The target was a phospholipase D from Pseudomonadota, a member of an enzyme family that cleaves phosphodiester bonds. Its site consisted of a β-strand open to backbone pairing, with a largely hydrophobic helical surface beside it and polar loops at one end.

Target sequence: MLKAICTARHSVHLSAYSFTSPAIVQALIDAHRRSVDVAVVADRKSNLVEDRSGKGRIALDLLSGAGVGVRTIDVYPIHHDKFMVIDGESVETGSFNFTTSAARYNSENAVVMWHVPMVAQAYQQHWQSRFNQGRPWSGQASN

Starting sequence of the 78-residue minibinder: DPNYITVELYFREKGKYHEIEIELDKKEIDLDFSGIAKGINAKLKEKGYKLVLKPDEDEVSMVLKDPNGEENPLKNYN

Computed backbone of the complex, before any changes:
Amino acid sequence: MLKAICTARHSVHLSAYSFTSPAIVQALIDAHRRSVDVAVVADRKSNLVEDRSGKGRIALDLLSGAGVGVRTIDVYPIHHDKFMVIDGESVETGSFNFTTSAARYNSENAVVMWHVPMVAQAYQQHWQSRFNQGRPWSGQASN
Amino acid sequence: DPNYITVELYFREKGKYHEIEIELDKKEIDLDFSGIAKGINAKLKEKGYKLVLKPDEDEVSMVLKDPNGEENPLKNYN
């Protein structure tokens, strides 16, 4: 996860279910500060309603506050995506959520395909469709 | 290497993390989903694994099958 974000030179487009990890948040902010086009679409219900810890809201607020494009999506019963598209040509996908627990304690299965534009374009089209259906997140302005 | 596609697979088996790295020569495969999937699976077949790619507009998923035919899901619903 962190390796792929650190290698990004042009874009990181991330589609997430549960998104609370401070380490992933910092990696995305660092990429944004390198002038990488960073954008995230995350499941609204999981991160803003079901997450009693408040960590999901904090994660999204930190990203938005740093200038990362953040949207939440609620038009599907569950937005269960767990992937990122790197530079429009590489993909990481797998069984993991972007949480501290998933990174440290859970069993994870992941595939990273480097420099495969045809596969990356399919993931990018999916990501773009979901991002377009999301609502911008800027903390206090829920729309 | 710009002439190669690199695929990294990470999975847990019997409590241990495993990493498989596959390199596909772009000259030897079709650069579409079918050609890439065939190339990956040709390399995995010797180890008894199979990767199934399901890219479409509504769902993008992959399934790793181990030597016993059991699925080792690359998509976690929990």

Every structure and binding outcome here was computed, and none was measured by experiment.

In the starting model, the binder's first strand paired with the target's: Thr6, Glu8 and Tyr10 made backbone hydrogen bonds to target Trp114, Val112 and Ala110, respectively. Each step made one or more swaps in the baseline, the best binder so far, and only favorable steps were carried forward.

The first swap, K75Q, replaced a fifth-strand lysine that grazed target His80, Gly94 and Ser95. It was computed to be neutral, and the baseline stood. Gln75 only brushed target Glu108, so neither side chain seemed to contribute much.

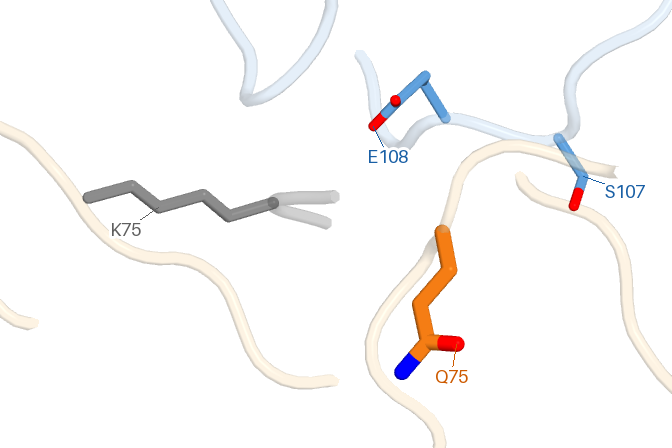
K75Q near target Ser107 and Glu108, with the old side chain in gray, the new one in orange and target residues in blue. Dashes in these pictures mark polar contacts in a single prediction; the text follows the consensus of the predictions, so the two can differ.

In the binder's first strand, I5K replaced an isoleucine that rested against target Val116. The swap was computed to be unfavorable. The variant could not be placed reliably on the target, plausibly because a charged lysine is a poor partner for valine.

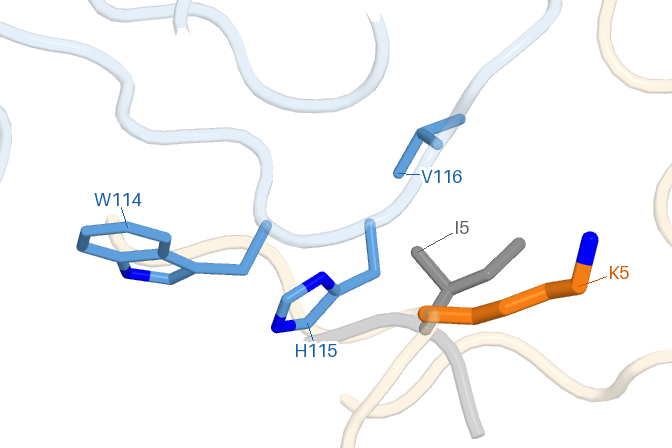
I5K beside target Trp114, His115 and Val116.

The next step was P2S+L31T+P73N+N78H. Binder Pro2 had no stable contact, Leu31 grazed target Met118, Pro73 made a backbone hydrogen bond to target Asn109, and Asn78 brushed target His80 and Lys82. Computed to be favorable, the set became the baseline. Thr31 lightly touched target Met118 and Val119, the other new residues held no stable contact, and binder Phe33 and Leu74 lost packing against target Ala122 and Val111, respectively. These contacts did not explain the gain, and no single swap could be credited.

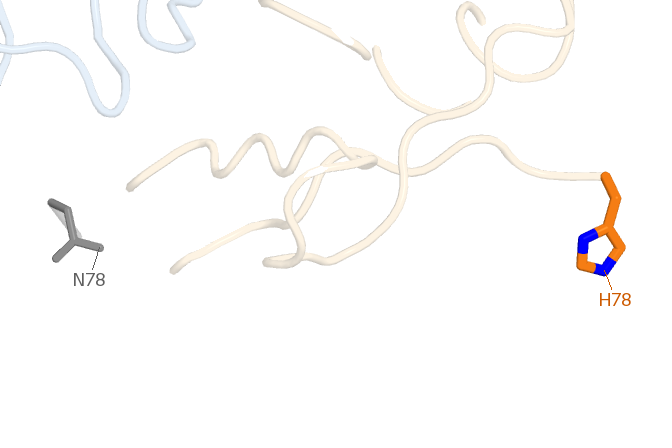
N78H, with no target residue near enough to be drawn.

F11Y+R12N+N72F involved binder Phe11, which lay against target Asn109, Arg12, which skimmed target Asn106, Ser107 and Asn109, and Asn72, which now lacked a steady partner. The combination was computed to be unfavorable. In a shifted pose, Tyr11 kept the packing, Phe72 grazed target Asn109, and Asn12 hydrogen-bonded to the backbones of target Ala103 and Glu108. The contacts left the loss unexplained, and added hydrogen bonds were evidently no guarantee of improvement.

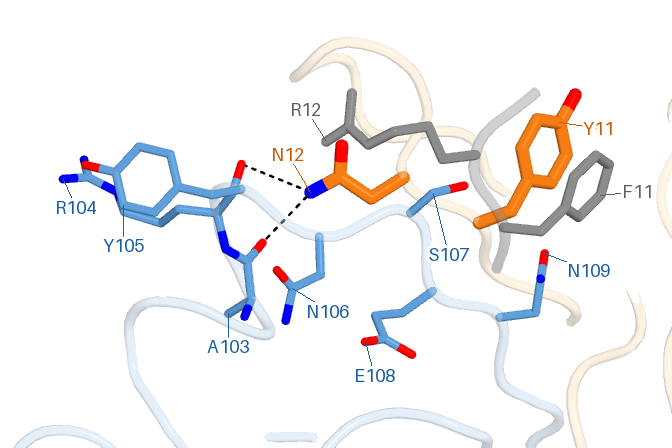
R12N and F11Y beside target residues Ala103 through Asn109.

F11L+R12S+L74V changed the same two residues near target Asn109, along with binder Leu74, which had no stable contact in this baseline. This step was computed to be strongly unfavorable. No dependable pose emerged. Losing the aromatic ring at position 11 may have mattered, but that swap was not isolated.

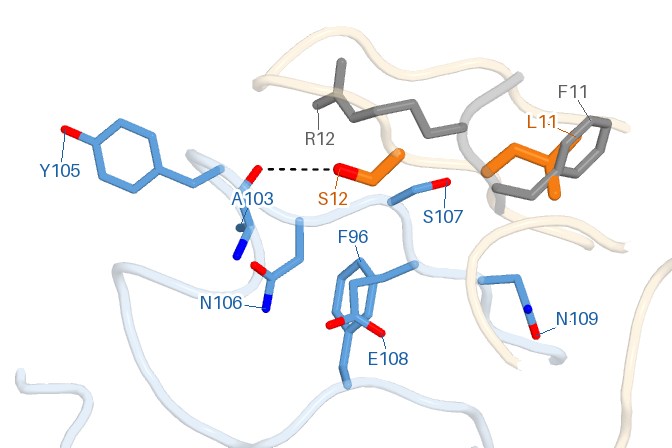
R12S and F11L with target residues including Phe96, Glu108 and Asn109.

In T6I+R12S+K65V, the same Arg12 swap accompanied changes to binder Thr6, which paired with and leaned on target Trp114, and Lys65, which had no lasting contact. The result was computed to be strongly unfavorable, and the binder's placement became uncertain. R12S was shared with the previous step, although disturbing the strand at Thr6 was also a possible cause.

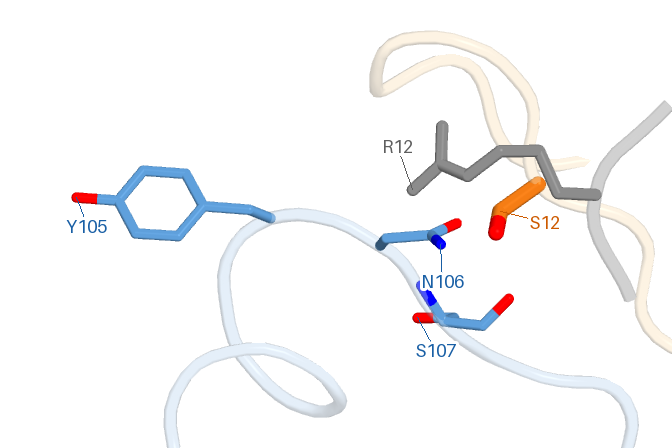
R12S near target Tyr105, Asn106 and Ser107.

R12N alone then replaced the arginine that skimmed the target loop around Asn106. It was computed to be unfavorable. Asn12 only grazed target Ser107 and Glu108. Every variant lacking Arg12 had lost ground, suggesting that a long, positive side chain suited the neighborhood of that glutamate.

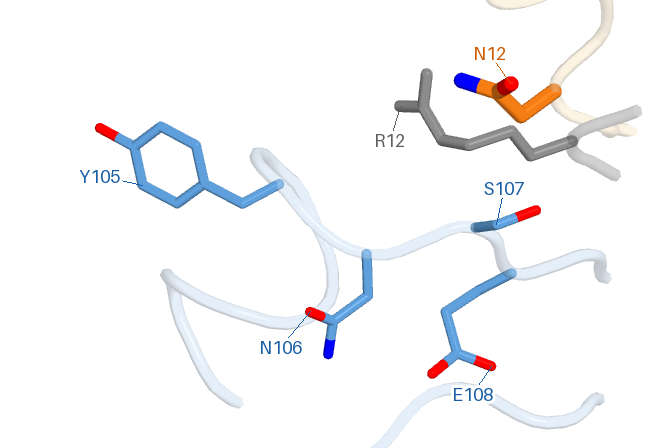
R12N beside target residues Tyr105 through Glu108.

E8H altered the middle of the paired strand. Besides its backbone bond to target Val112, binder Glu8 formed a salt bridge with target Lys3, and it both hydrogen-bonded to and lay against target Trp114. The swap was computed to be strongly unfavorable. No reliable complex was obtained, probably because a mostly uncharged, rigid ring could not reproduce the glutamate's interactions.

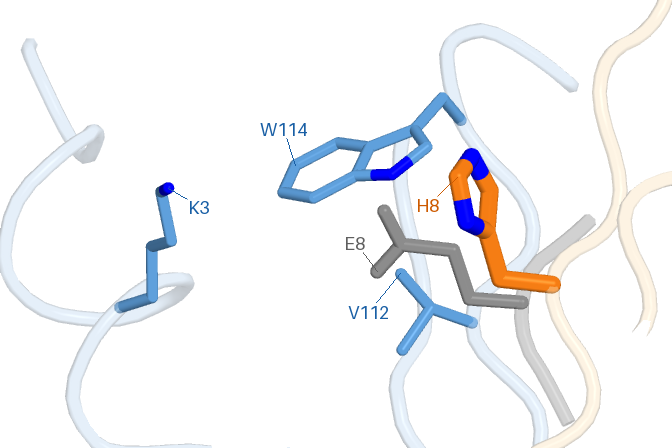
E8H with target Lys3, Val112 and Trp114.

D32I replaced a loop aspartate in slight contact with target Met118 and Val119. It too was computed to be strongly unfavorable, leaving no trustworthy pose. Such light contacts did not account for the loss. Aspartate often stabilizes the start of a helix, so the cause may have lain in the binder's own fold.

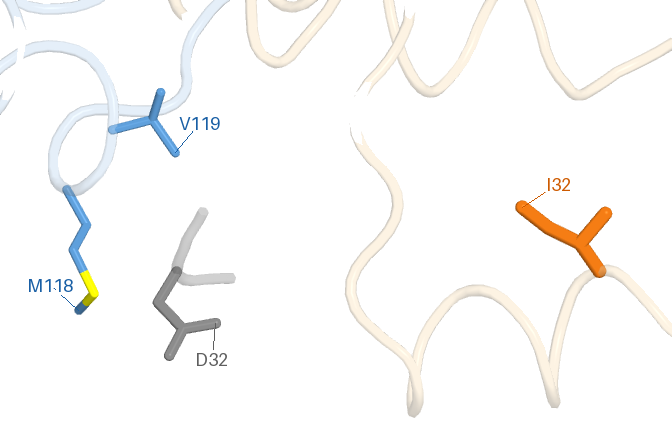
D32I near target Met118 and Val119.

E8Y+F33I+S61T+P67L replaced the glutamate bridged to target Lys3, the helix phenylalanine resting on target Val119, and two binder residues without stable contacts. Together the swaps were computed to be unfavorable. The pose moved, Ile33 settled against target Ala122, and Thr61 brushed target Thr93. Tyr8 kept the backbone pairing and the packing on target Trp114 but lost the salt bridge and the hydrogen bond to that tryptophan, a likely part of the cost.

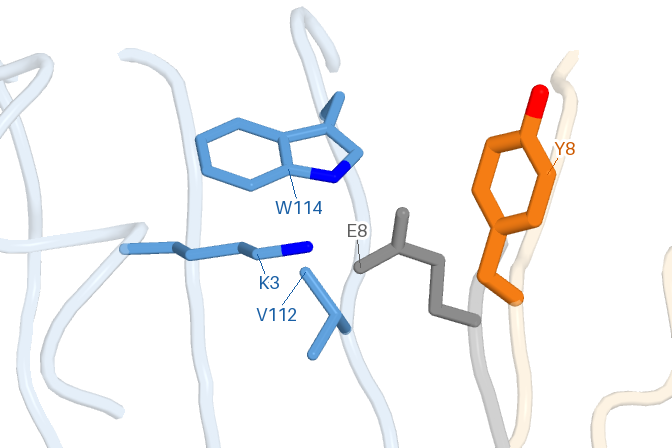
E8Y with target Lys3, Val112 and Trp114.

E8Q exchanged the carboxylate facing target Lys3 and Trp114 for an amide of similar size. The change was computed to be unfavorable. In a shifted pose, Gln8 retained all of the glutamate's contacts except the salt bridge, which implied that the charge itself was useful.

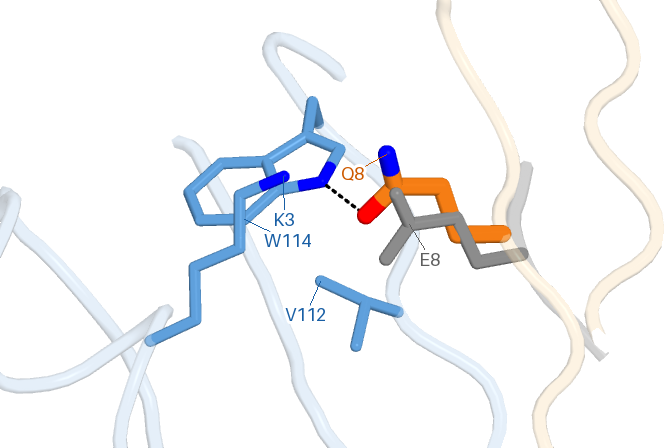
E8Q with target Lys3, Val112 and Trp114.

E8I put a branched hydrocarbon in place of the same salt-bridging glutamate. This was computed to be strongly unfavorable, and the binder found no dependable position. Isoleucine offers neither charge nor side-chain hydrogen bonding, which may explain why it fared worse than glutamine.

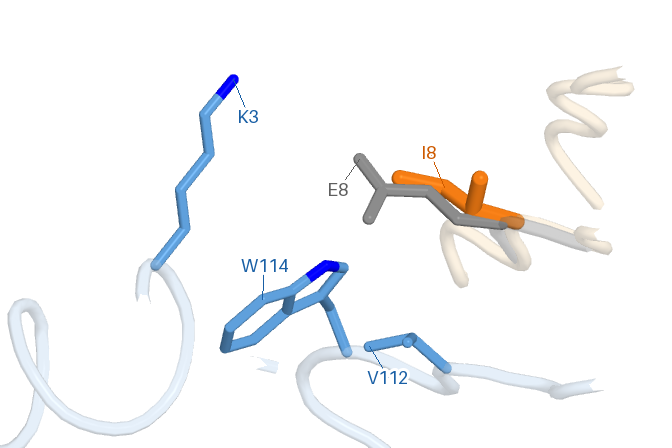
E8I with target Lys3, Val112 and Trp114.

N76K changed a binder loop residue that had no persistent contact with the target. Its effect was computed to be neutral, so it was not kept. Although the pose shifted, Lys76 found no partner either.

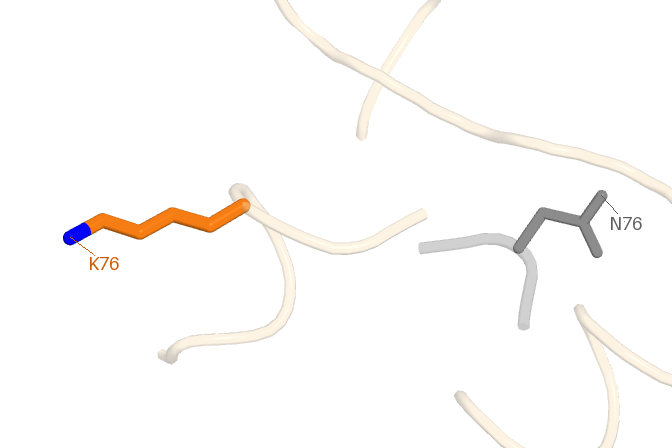
N76K, with no target residue close enough to be shown.

I5K+E8L+L64F replaced the isoleucine on target Val116, the glutamate at target Lys3 and Trp114, and a leucine with no stable contact. The trio was computed to be strongly unfavorable. No reliable pose resulted, consistent with the earlier cost of I5K and of removing Glu8. The part played by L64F was unknown.

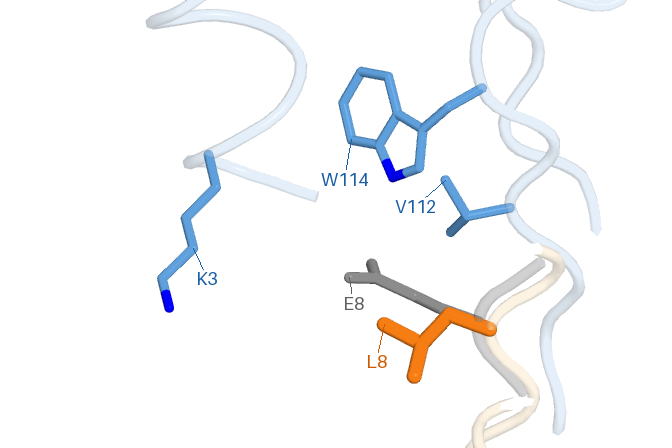
E8L with target Lys3, Val112 and Trp114.

K75G removed the side chain of the fifth-strand lysine, which had no steady contact in this baseline. The swap was computed to be favorable and was carried forward. The pose shifted, with Gly75 lightly touching target Thr93, Gly94 and Ser95. Binder Asn73 now lay against target Ser95 and made backbone hydrogen bonds to it and to target Asn109. Since glutamine had made no difference earlier, glycine's small size or flexibility, more than the loss of charge, probably let the strand settle.

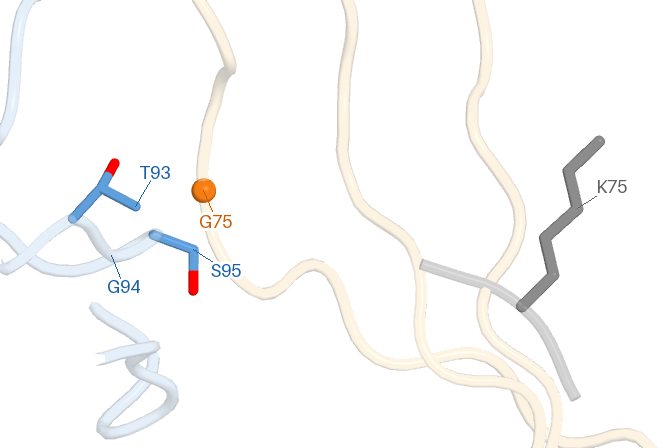
K75G beside target Thr93, Gly94 and Ser95.

In the binder's helix, F33M replaced the ring resting on target Val119. Methionine was computed to be favorable and joined the baseline. Met33 kept that contact and also reached target Met113, while binder Tyr17 gained packing against target Asn106. A flexible nonpolar chain apparently fitted between the target's helix and strand better than a rigid ring.

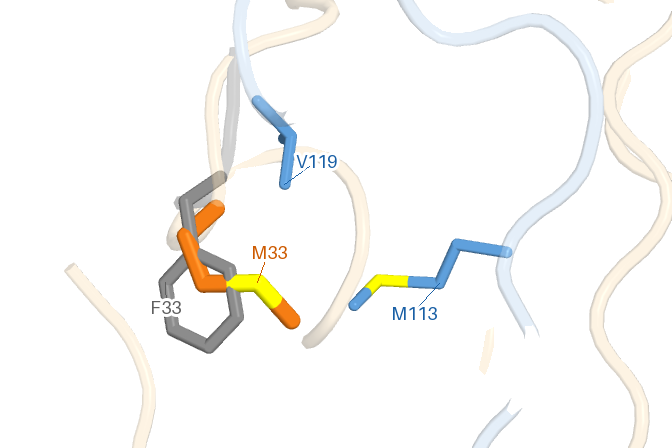
F33M with target Met113 and Val119.

Y17R+I22V+Y77V changed binder Tyr17, which lay on target Asn106, Ile22, which had no stable contact, and Tyr77, which lay on target Tyr123. The step was computed to be favorable, and all three swaps were kept. Arg17 packed against target Glu108 and formed a salt bridge with it, Val22 made no steady contact, and Val77 only grazed target Tyr123. Binder Arg12 lost its hydrogen bonds to target Asn106 and Asn109. The new charge pair was a plausible source of the gain, but it was not tested alone.

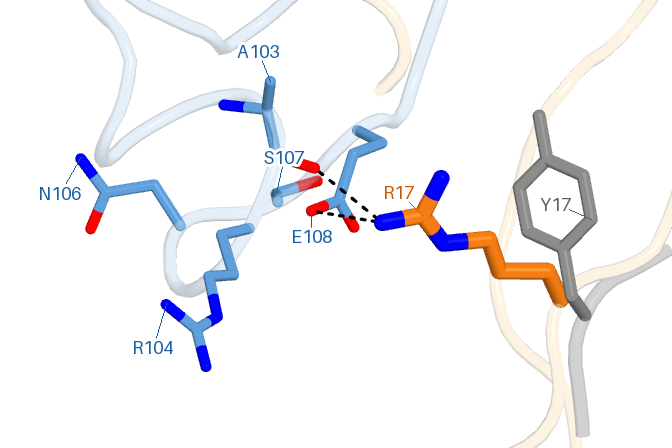
Y17R near target Ala103, Arg104, Asn106, Ser107 and Glu108.

That design, carrying P2S+Y17R+I22V+L31T+F33M+P73N+K75G+Y77V+N78H, was the best overall. It was computed to be far more favorable than the start, and its interface was predicted with confidence.

Final binder sequence: DSNYITVELYFREKGKRHEIEVELDKKEIDTDMSGIAKGINAKLKEKGYKLVLKPDEDEVSMVLKDPNGEENNLGNVH

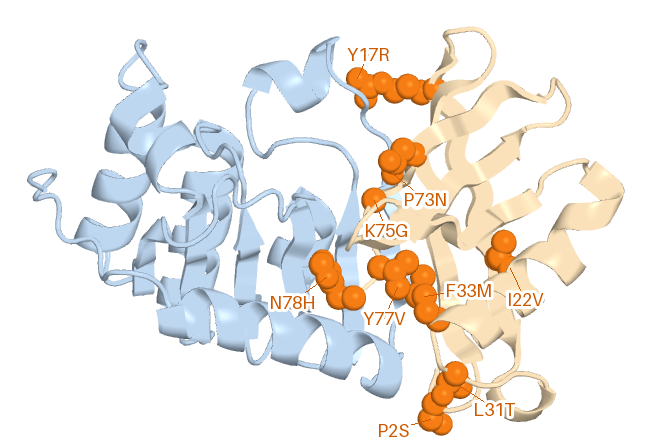
The final complex, with the target in pale blue, the binder in pale orange and side chains that differ from the start as orange spheres.

For this target, the predictions favored a binder strand paired through positions 6, 8 and 10 with target Trp114, Val112 and Ala110, with glutamate at position 8 to meet target Lys3. Nonpolar Ile5, Val7, Leu9, Met33, Ile36, Met62 and Leu74 of the binder covered target Val111, Met113, Val116 and Val119. At the polar end, arginines at binder positions 12 and 17 both formed salt bridges with target Glu108. Glycine was preferred at position 75, with nearby Asn72 and Asn73 engaging target Asn109 and, for Asn73, Ser95. In the final model, binder His78 also rested against target Phe83, Tyr123 and His126. The predictions disfavored every tested replacement of Glu8, lysine at position 5, shorter neutral residues at position 12, and isoleucine in place of Asp32.